Target, a DUF167 domain-containing protein from Candidatus Pacearchaeota: MKSDVVVKVKPGSIKRSIEHFGENRYLIKTDSINNDEINKDVLFMLSKYMGVPTTKLEFKSGISSNDKILQII

Starting antibody Fv: VH: QVQLVQSGAEVKKPGASVKVSCKASGYTFTGLPLSWVRQAPGQGIEWMGWINPNFGFTNYAQKVQGRVTMTTDRSTSTAYMDLRSLRSDDTAVYYCARPRLIDGGTLDIDGYELVWGQGTTVTVSS VL: DVVMTQSPLSLPVTLGQPASISCRSSQSHPDFPLSDFLNWFQQRPGQSPRRLIYKASNRASGVPDRFSGSGSGTDFTLKISRVEAEDVGFYYCMQYLEIPQTFGGGTKVEIK

Structure prediction before any mutation:
């Protein structure tokens, strides 16, 4: 597979950044603390790093968690 | 520090093709998007297209749609731009660019910056 | 695609005088302010572009105080308070909010 994307989020960070530390593993720092805004930031930053439109990214699990799994559709 | 090193200058006749290469150090992750632009003499930069190196998805500018192919080779960390059916108005300096990463892998979204290749002059003349 | 429209396209200026360049986006985004994703670049003759301003108003490292950026919504401005000979070249705005990232058409700054 694979299209599974594993994300760890650090909310409430000073800056927005995305770090790749494995094949499909990412650390995302966001200044947001609101869950809906965090999820928008996750889609946005993955999109920028991977060059894939946000519409091609879908949550598999962890919508309410700092440990998220997404897939590319 | 990542560098983008492009292939050398090319002189071509109308109707020919040119393939410009852009090699990046540290290209072990291939998901980082790469853009190609060009600049005709005395003119501003014109965007040509974007490639997702990991999946090969491309988006080309309308003006070059059908004449351009952008590809990558993960094993050599090299991107290619192949422009076919050359015309004299394709004479330009061609640049590749991609987002700068810090600390070997972090994309700073708030401090976004492009790393540019040195440019490749393509001259199309009879 | 997001169209970035710059004006003027040609800007002859007298040394020591101010210069002002505008950039307008064809669209906004419901969730993200474009100002967070709007950069200005300088391209000196014969050189690759370099970043001057990021997030619409922040000077990049090593960029002189005479450069400033401002704006919000879809309208942005780059100003040079006192043009110097080394400021000759092209200036571009760029948005990276939407894919593909897109550039303005450029403004050619020259000394008259």
């Amino acid at each position: 597979m694979k299209s599974d994307v594993v994300v760890k989020v650090k909310p409430g960070s000073i800056k927005r950044s995305i770090e790749h530390f494995g094949e499909n593993r990412y650390l995302i720092k966001t200044d947001s603390i609101n869950n809906d805004e965090i999820n928008k930031d996750v889609l946005f930053m993955l999109s920028k790093y991977m060059g894939v439109p946000t519409t091609k990214l879908e949550f598999k699990s962890g919508i309410s968690s700092n440990d998220k799994i997404l897939q590319i559709i | 520090q990542v560098q983008l090193v492009q292939s050398g200058a090319e002189v071509k006749k109308p109707g020919a093709s040119v393939k410009v290469s852009c090699k990046a150090s540290g290209y072990t992750f291939t998901g980082l998007p790469l853009s190609w632009v060009r600049q005709a003499p005395g003119q501003g930069i014109e965007w040509m297209g974007w490639i997702n190196p990991n999946f090969g998805f491309t988006n080309y500018a309308q003006k070059v749609q059908g004449r351009v192919t952008m590809t990558t080779d993960r094993s050599t960390s090299t991107a290619y731009m192949d422009l076919r059916s050359l015309r004299s108005d394709d004479t330009a300096v061609y640049y590749c660019a991609r987002p700068r990463l810090i600390d070997g892998g972090t994309l700073d979204i708030d401090g976004y910056e492009l790393v540019w290749g040195q440019g490749t002059t393509v001259t199309v003349s009879s | 695609d997001v169209v970035m429209t710059q004006s003027p396209l040609s800007l002859p200026v007298t040394l020591g005088q101010p210069a002002s360049i505008s950039c307008r986006s064809s669209q906004s985004h419901p969730d993200f302010p474009l100002s967070d994703f709007l950069n200005w670049f300088q391209q000196r003759p014969g050189q690759s572009p370099r970043r001057l301003i990021y997030k619409a108003s922040n000077r990049a490292s090593g960029v002189p105080d005479r450069f400033s950026g401002s704006g919000s919504g879809t309208d942005f401005t780059l100003k040079i308070s006192r043009v110097e000979a080394e400021d000759v070249g092209f200036y571009y705005c760029m948005q990276y909010l939407e894919i593909p990232q897109t550039f303005g058409g450029g403004t050619k700054v020259e000394i008259k």

The site spanned a target loop and strand (I14 to H20), a helix face (K40 to M50), the following G51 and V52, and I72. CDR-H3 paired with the strand, the VL loops met the helix, and CDR-H2 covered the region around G51.

Numbering is sequential along each chain. Binder residues carry VH or VL, and unprefixed residues are the target's. All structures and outcomes were predicted, with no experimental measurements behind them.

## Mutant 1

VL Q101E replaced a CDR-L3 glutamine that had no consistent target contact. Predicted affinity annotation: improvement over the starting design. The glutamate formed a salt bridge with K48, and VH I109 gained contact with F44. Pairing the lysine's charge probably drove the gain, and the substitution was kept.

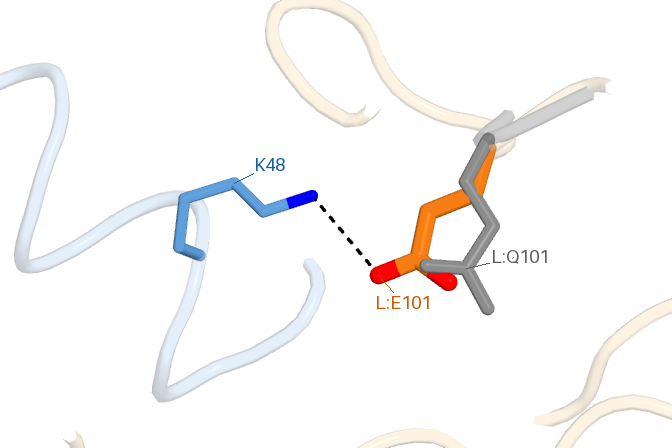
VL Q101E beside K48, with the old side chain gray, the new one orange and target residues blue. Each close-up shows one of several predicted models, with close polar atoms joined by dashes; some don't hold up in repeat predictions, and the text doesn't count them.

## Mutant 2

VH W50S, VH L101I and VL D31M changed residues that had touched G51, Y49 and K40, respectively. In this binder, they sharply reduced predicted binding. The complex could not be modelled reliably. Losing a large aromatic ring or the K40 salt bridge may have contributed, but neither was isolated.

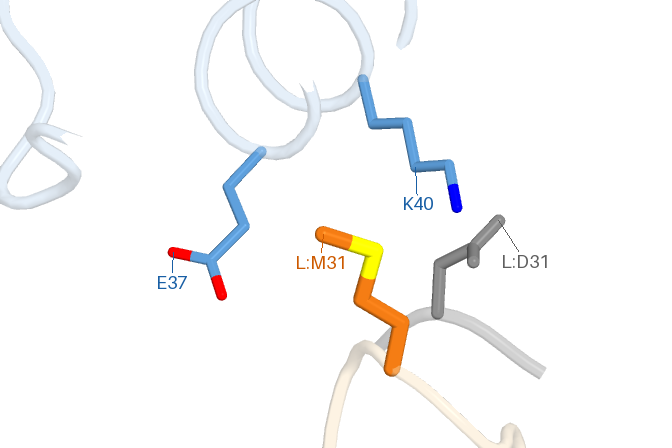
VL D31M with target E37 and K40.

## Mutant 3

VH N52I, VH L107M and VH D110A came together. The asparagine had hydrogen-bonded to the M50 and G51 backbone, the leucine had lain against I18, K48 and Y49, and the aspartate had salt-bridged R16. With these substitutions, the binder was predicted to grip the target far worse. No dependable binding geometry emerged, plausibly because two polar anchors had become side chains unable to hydrogen-bond.

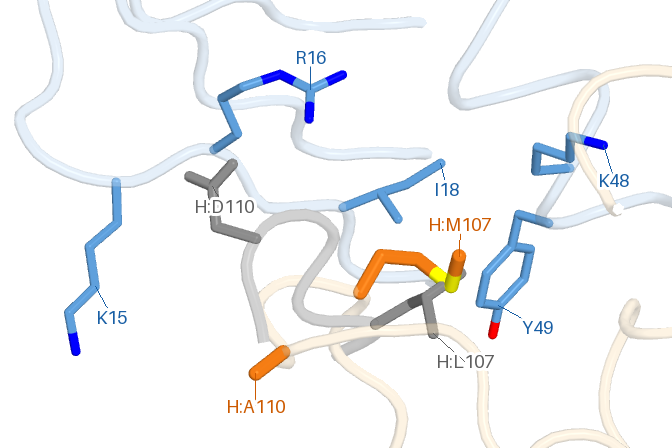
VH L107M and VH D110A with target K15, R16, I18, K48 and Y49.

## Mutant 4

VH G105I replaced a glycine whose backbone bonded to Y49, and VL I99F enlarged a residue resting on S47. The computed outcome for target engagement was a loss. VH I105 reached E19 but gave up the Y49 bond, while VL F99 only grazed K48 and G51. Added bulk may have fitted poorly at either position.

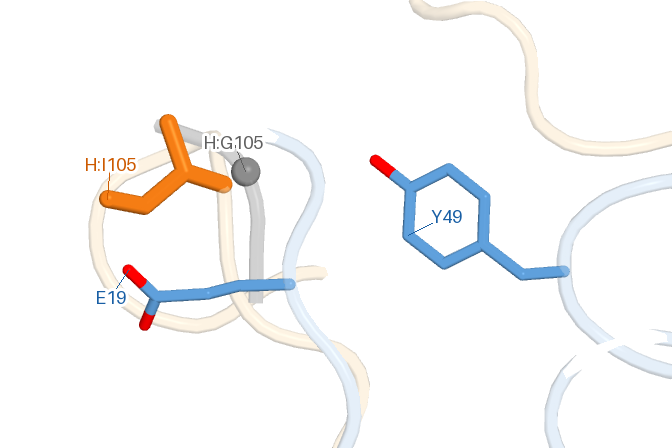
VH G105I with target E19 and Y49.

## Mutant 5

VH G105S changed the same glycine, alongside VL F37Y at a ring contacting R16 and F44. Predicted affinity annotation: improvement over the running best. VH S105 kept the Y49 bond and added a backbone-to-backbone hydrogen bond with H20. VL Y37 retained its packing and hydrogen-bonded to R16, although VL D36 lost its salt bridge there. Either new bond could have helped, as could the departure of positively charged VL K55 from R16. Both substitutions were carried forward.

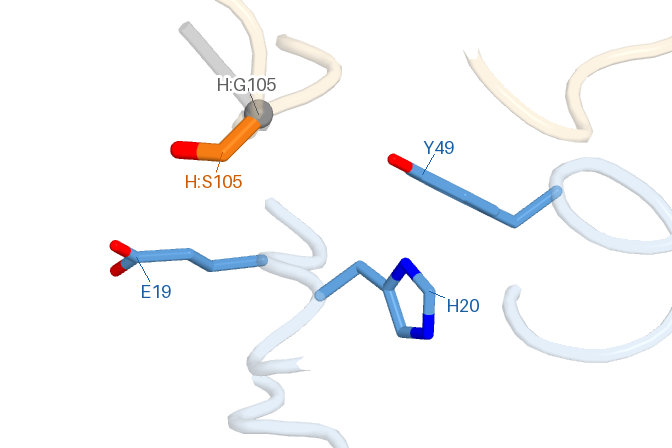
VH G105S with target E19, H20 and Y49.

## Mutant 6

VH F57L, VH S105K and VH T106Y altered a V52 contact, the serine bonded to H20 and Y49, and an E19 contact. Together they reduced modelled binding. VH K105 touched E19 but lost both hydrogen bonds, VH L57 scarcely reached V52, and VH Y106 spanned S17 and E19. The added strand contacts apparently could not offset the losses.

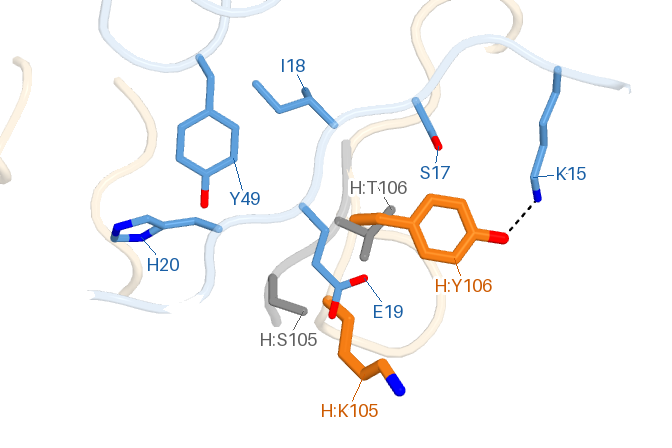
VH S105K and VH T106Y with target S17, E19, H20 and Y49.

## Mutant 7

VH L107W enlarged the leucine seated against I18 and Y49. With it, the binder's predicted grip was far worse. Tryptophan kept those contacts and the backbone bond to I18, and also reached K48. Elsewhere, some contacts formed, but VH L32, VH P33 and VH F55 lost their packing against Y49, G51 and V52, respectively. The ring was probably too large, shifting how the neighbouring loops sat.

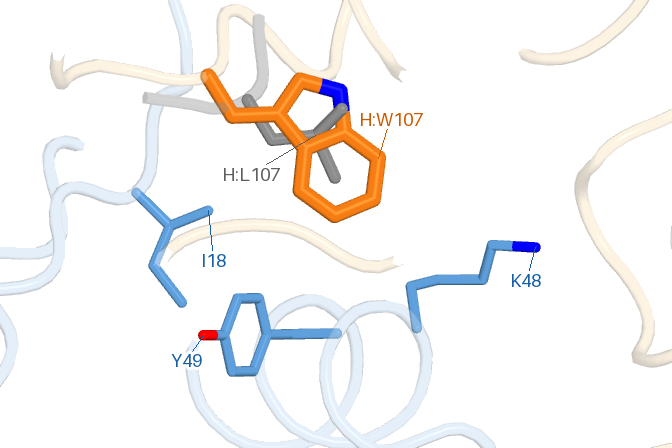
VH L107W with target I18, K48 and Y49.

## Mutant 8

VH L101F and VH Y112F changed a CDR-H3 leucine that skimmed Y49 and a tyrosine lying against K48. The predicted outcome for engagement was a large loss. VH F101 met Y49 more fully, but VH F112 nearly left K48 and VH F55 lost V52. Either the extra bulk or the missing hydroxyl may have been responsible.

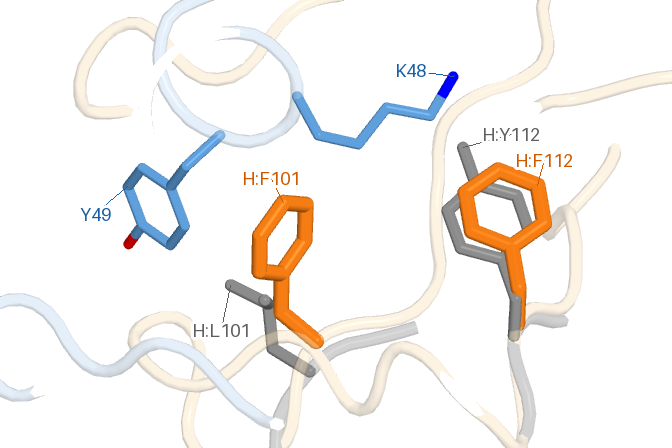
VH L101F and VH Y112F with target K48 and Y49.

## Mutant 9

VH G31L and VH L32M changed CDR-H1 residues that touched Y49, the glycine only faintly, while VH G111E changed a CDR-H3 residue with no regular partner. Predicted affinity annotation: improvement over the running best. VH L31 covered H20 and Y49, VH M32 stayed on Y49, and VH E111 salt-bridged K15. VH L101 also settled against Y49, and VH N52 bonded to the G51 backbone. Better burial of Y49 and the extra charge pair were both plausible causes. All three substitutions were kept.

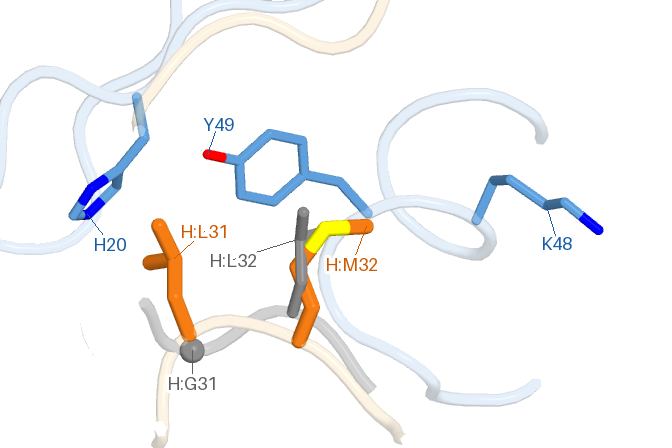
VH G31L and VH L32M with target H20, K48 and Y49.

## Mutant 10

VH F57Y added a hydroxyl to the CDR-H2 ring on V52. In this binder, it did not appreciably alter predicted binding. The ring contacted P53 instead, apparently an even trade, and the running best was unchanged.

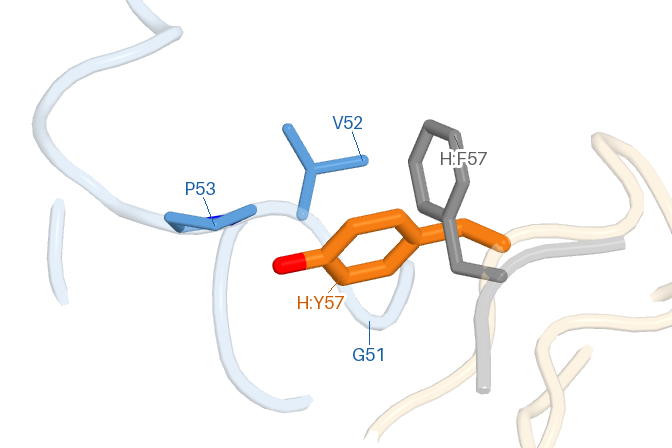
VH F57Y with target G51, V52 and P53.

## Mutant 11

VH P33Q, VH S105V and VH Y112E replaced the proline on G51, the serine bonded to H20 and Y49, and the tyrosine on K48. This binder was expected to grip the target far worse. Yet VH Q33 touched M50 and G51, VH V105 kept both backbone bonds, and VH E112 salt-bridged K48. The cost may have arisen indirectly: VH N52 lost its G51 bond, VH F55 left V52, and VH D110 lost packing against R16.

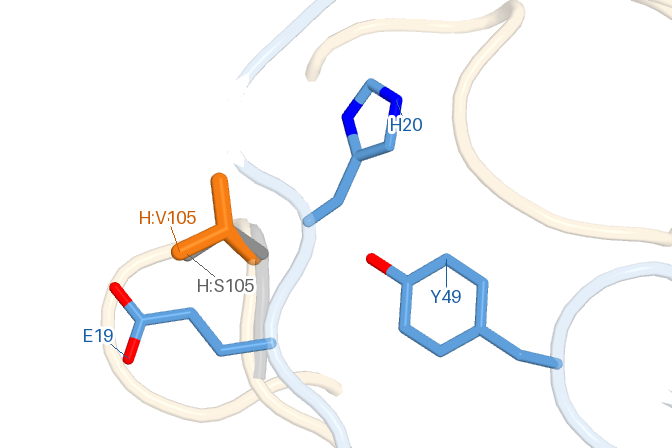
VH S105V with target E19, H20 and Y49.

## Mutant 12

VL E98H changed a CDR-L3 residue without lasting target contact. The computed outcome for engagement was essentially no change. Histidine found no partner either, consistent with a position outside the interface, and was not kept.

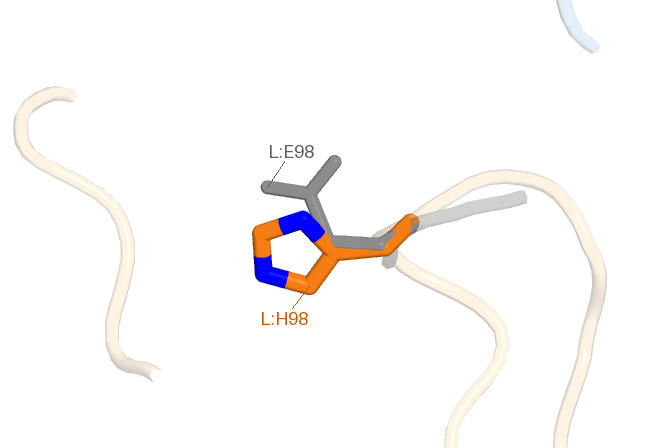
VL E98H, with no target residue near enough to draw.

## Mutant 13

VL D36S removed a CDR-L1 carboxylate that only brushed R16. Predicted affinity annotation: decline from the running best. The serine's backbone bonded to R16, but VL K55 came close to that arginine. The aspartate may have been buffering these two positive charges.

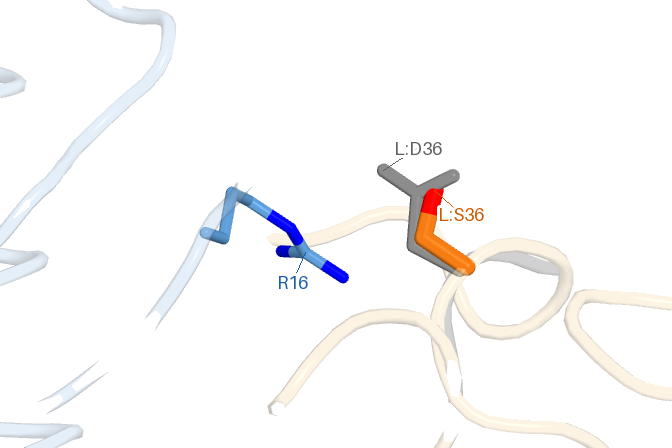
VL D36S with target R16.

## Mutant 14

VH F57Y, at the V52 contact, was combined with VL I99M, at a marginal S47 contact. The pair left modelled binding about the same and was not adopted. VH Y57 lightly touched G51, P53 and K56, while VL M99 met K48. VL K55 again approached R16, perhaps tolerated because VL D36 remained and bonded to the arginine through its backbone.

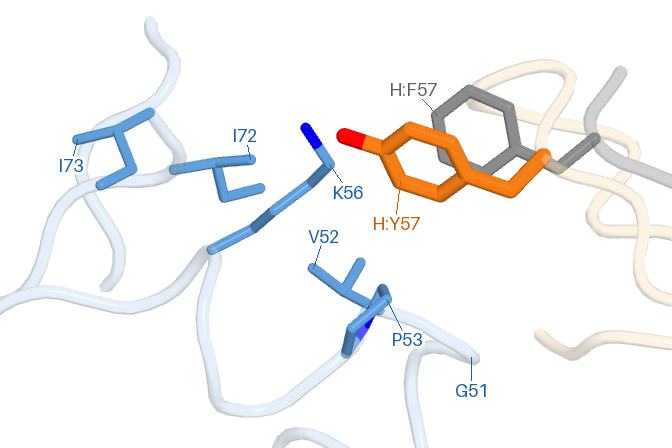
VH F57Y with target G51, V52, P53 and K56.

## Mutant 15

VL F32I replaced the CDR-L1 ring lying across K40 and F44. With it, the binder was predicted to grip the target worse. Isoleucine made no sustained contact, and VL D31 lost its packing against K40. The shorter, branched side chain probably lacked the reach to cover this helix face.

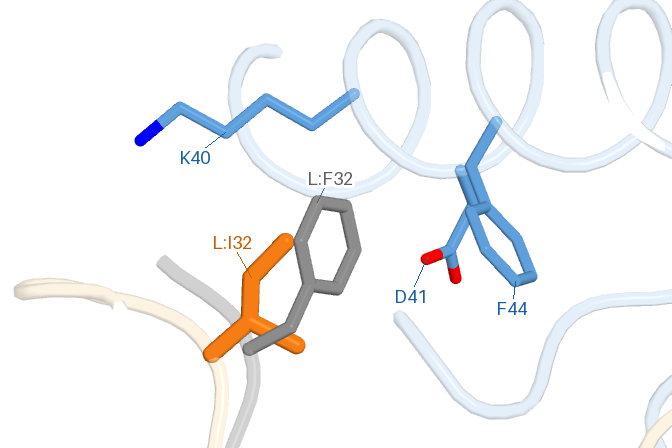
VL F32I with target K40, D41 and F44.

## Mutant 16

VH L107I swapped the leucine on I18 and Y49 for its isomer. The predicted outcome for engagement was a loss. Isoleucine kept the Y49 contact and the I18 backbone bond but no longer packed against I18, and new contacts from VH I109 to S17 and I18 did not compensate. Shape, as well as size, seemed to matter here.

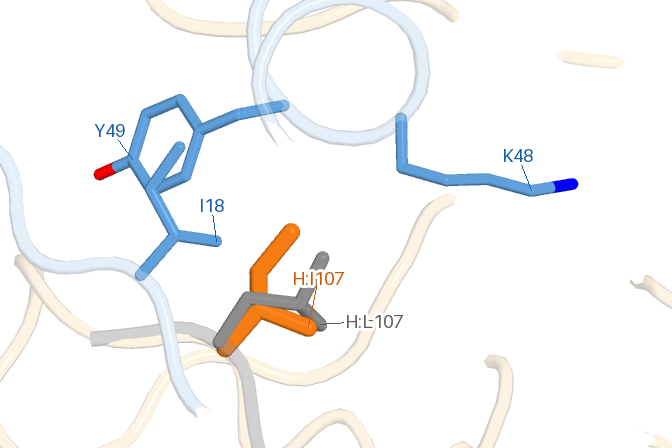
VH L107I with target I18, K48 and Y49.

## Final design

Mutant 9 was the best overall: VH: QVQLVQSGAEVKKPGASVKVSCKASGYTFTLMPLSWVRQAPGQGIEWMGWINPNFGFTNYAQKVQGRVTMTTDRSTSTAYMDLRSLRSDDTAVYYCARPRLIDGSTLDIDEYELVWGQGTTVTVSS VL: DVVMTQSPLSLPVTLGQPASISCRSSQSHPDFPLSDYLNWFQQRPGQSPRRLIYKASNRASGVPDRFSGSGSGTDFTLKISRVEAEDVGFYYCMQYLEIPETFGGGTKVEIK

It carried VH G31L, VH L32M, VH G105S, VH G111E, VL F37Y and VL Q101E. Its predicted binding was far better than the starting design's, and its interface was modelled with confidence.

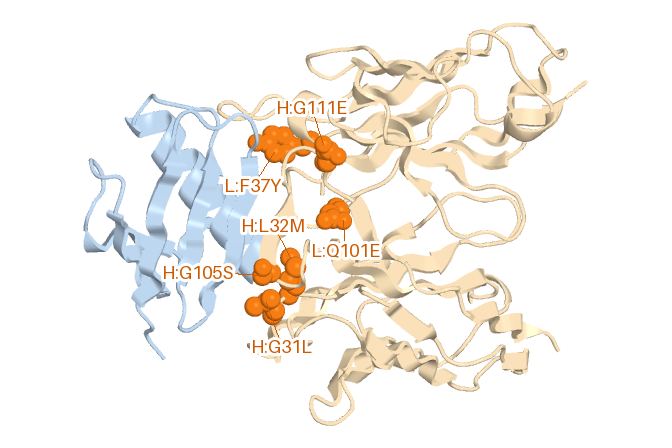
The final complex, with the target pale blue, the binder pale orange and side chains that differ from the start as orange spheres.

## What the target wants

The predictions favored a CDR-H3 running along the target strand, with VH S105, VH L107 and VH I109 bonded backbone to backbone with H20, I18 and R16. Leucine fitted VH position 107 best among the residues tried. Small side chains appeared to suit VH position 105, though it was never changed alone.

Around that core, they favored acidic partners for the target's basic residues: VL E101 for K48, VH D108 and VH E111 for K15, VH D110 for R16, and VL D31 for K40. Only the first was tested in isolation. The best design also placed hydrophobic VH L31 and VH M32 over Y49, and aromatic VL F32 and VL Y37 on F44.

The predictions argued against tryptophan or isoleucine at VH position 107, losing the VL F32 ring, and removing the VL D36 charge. They also disfavored mutants that gained local contacts while loosening the hold of CDR-H1 or CDR-H2 on G51 and V52.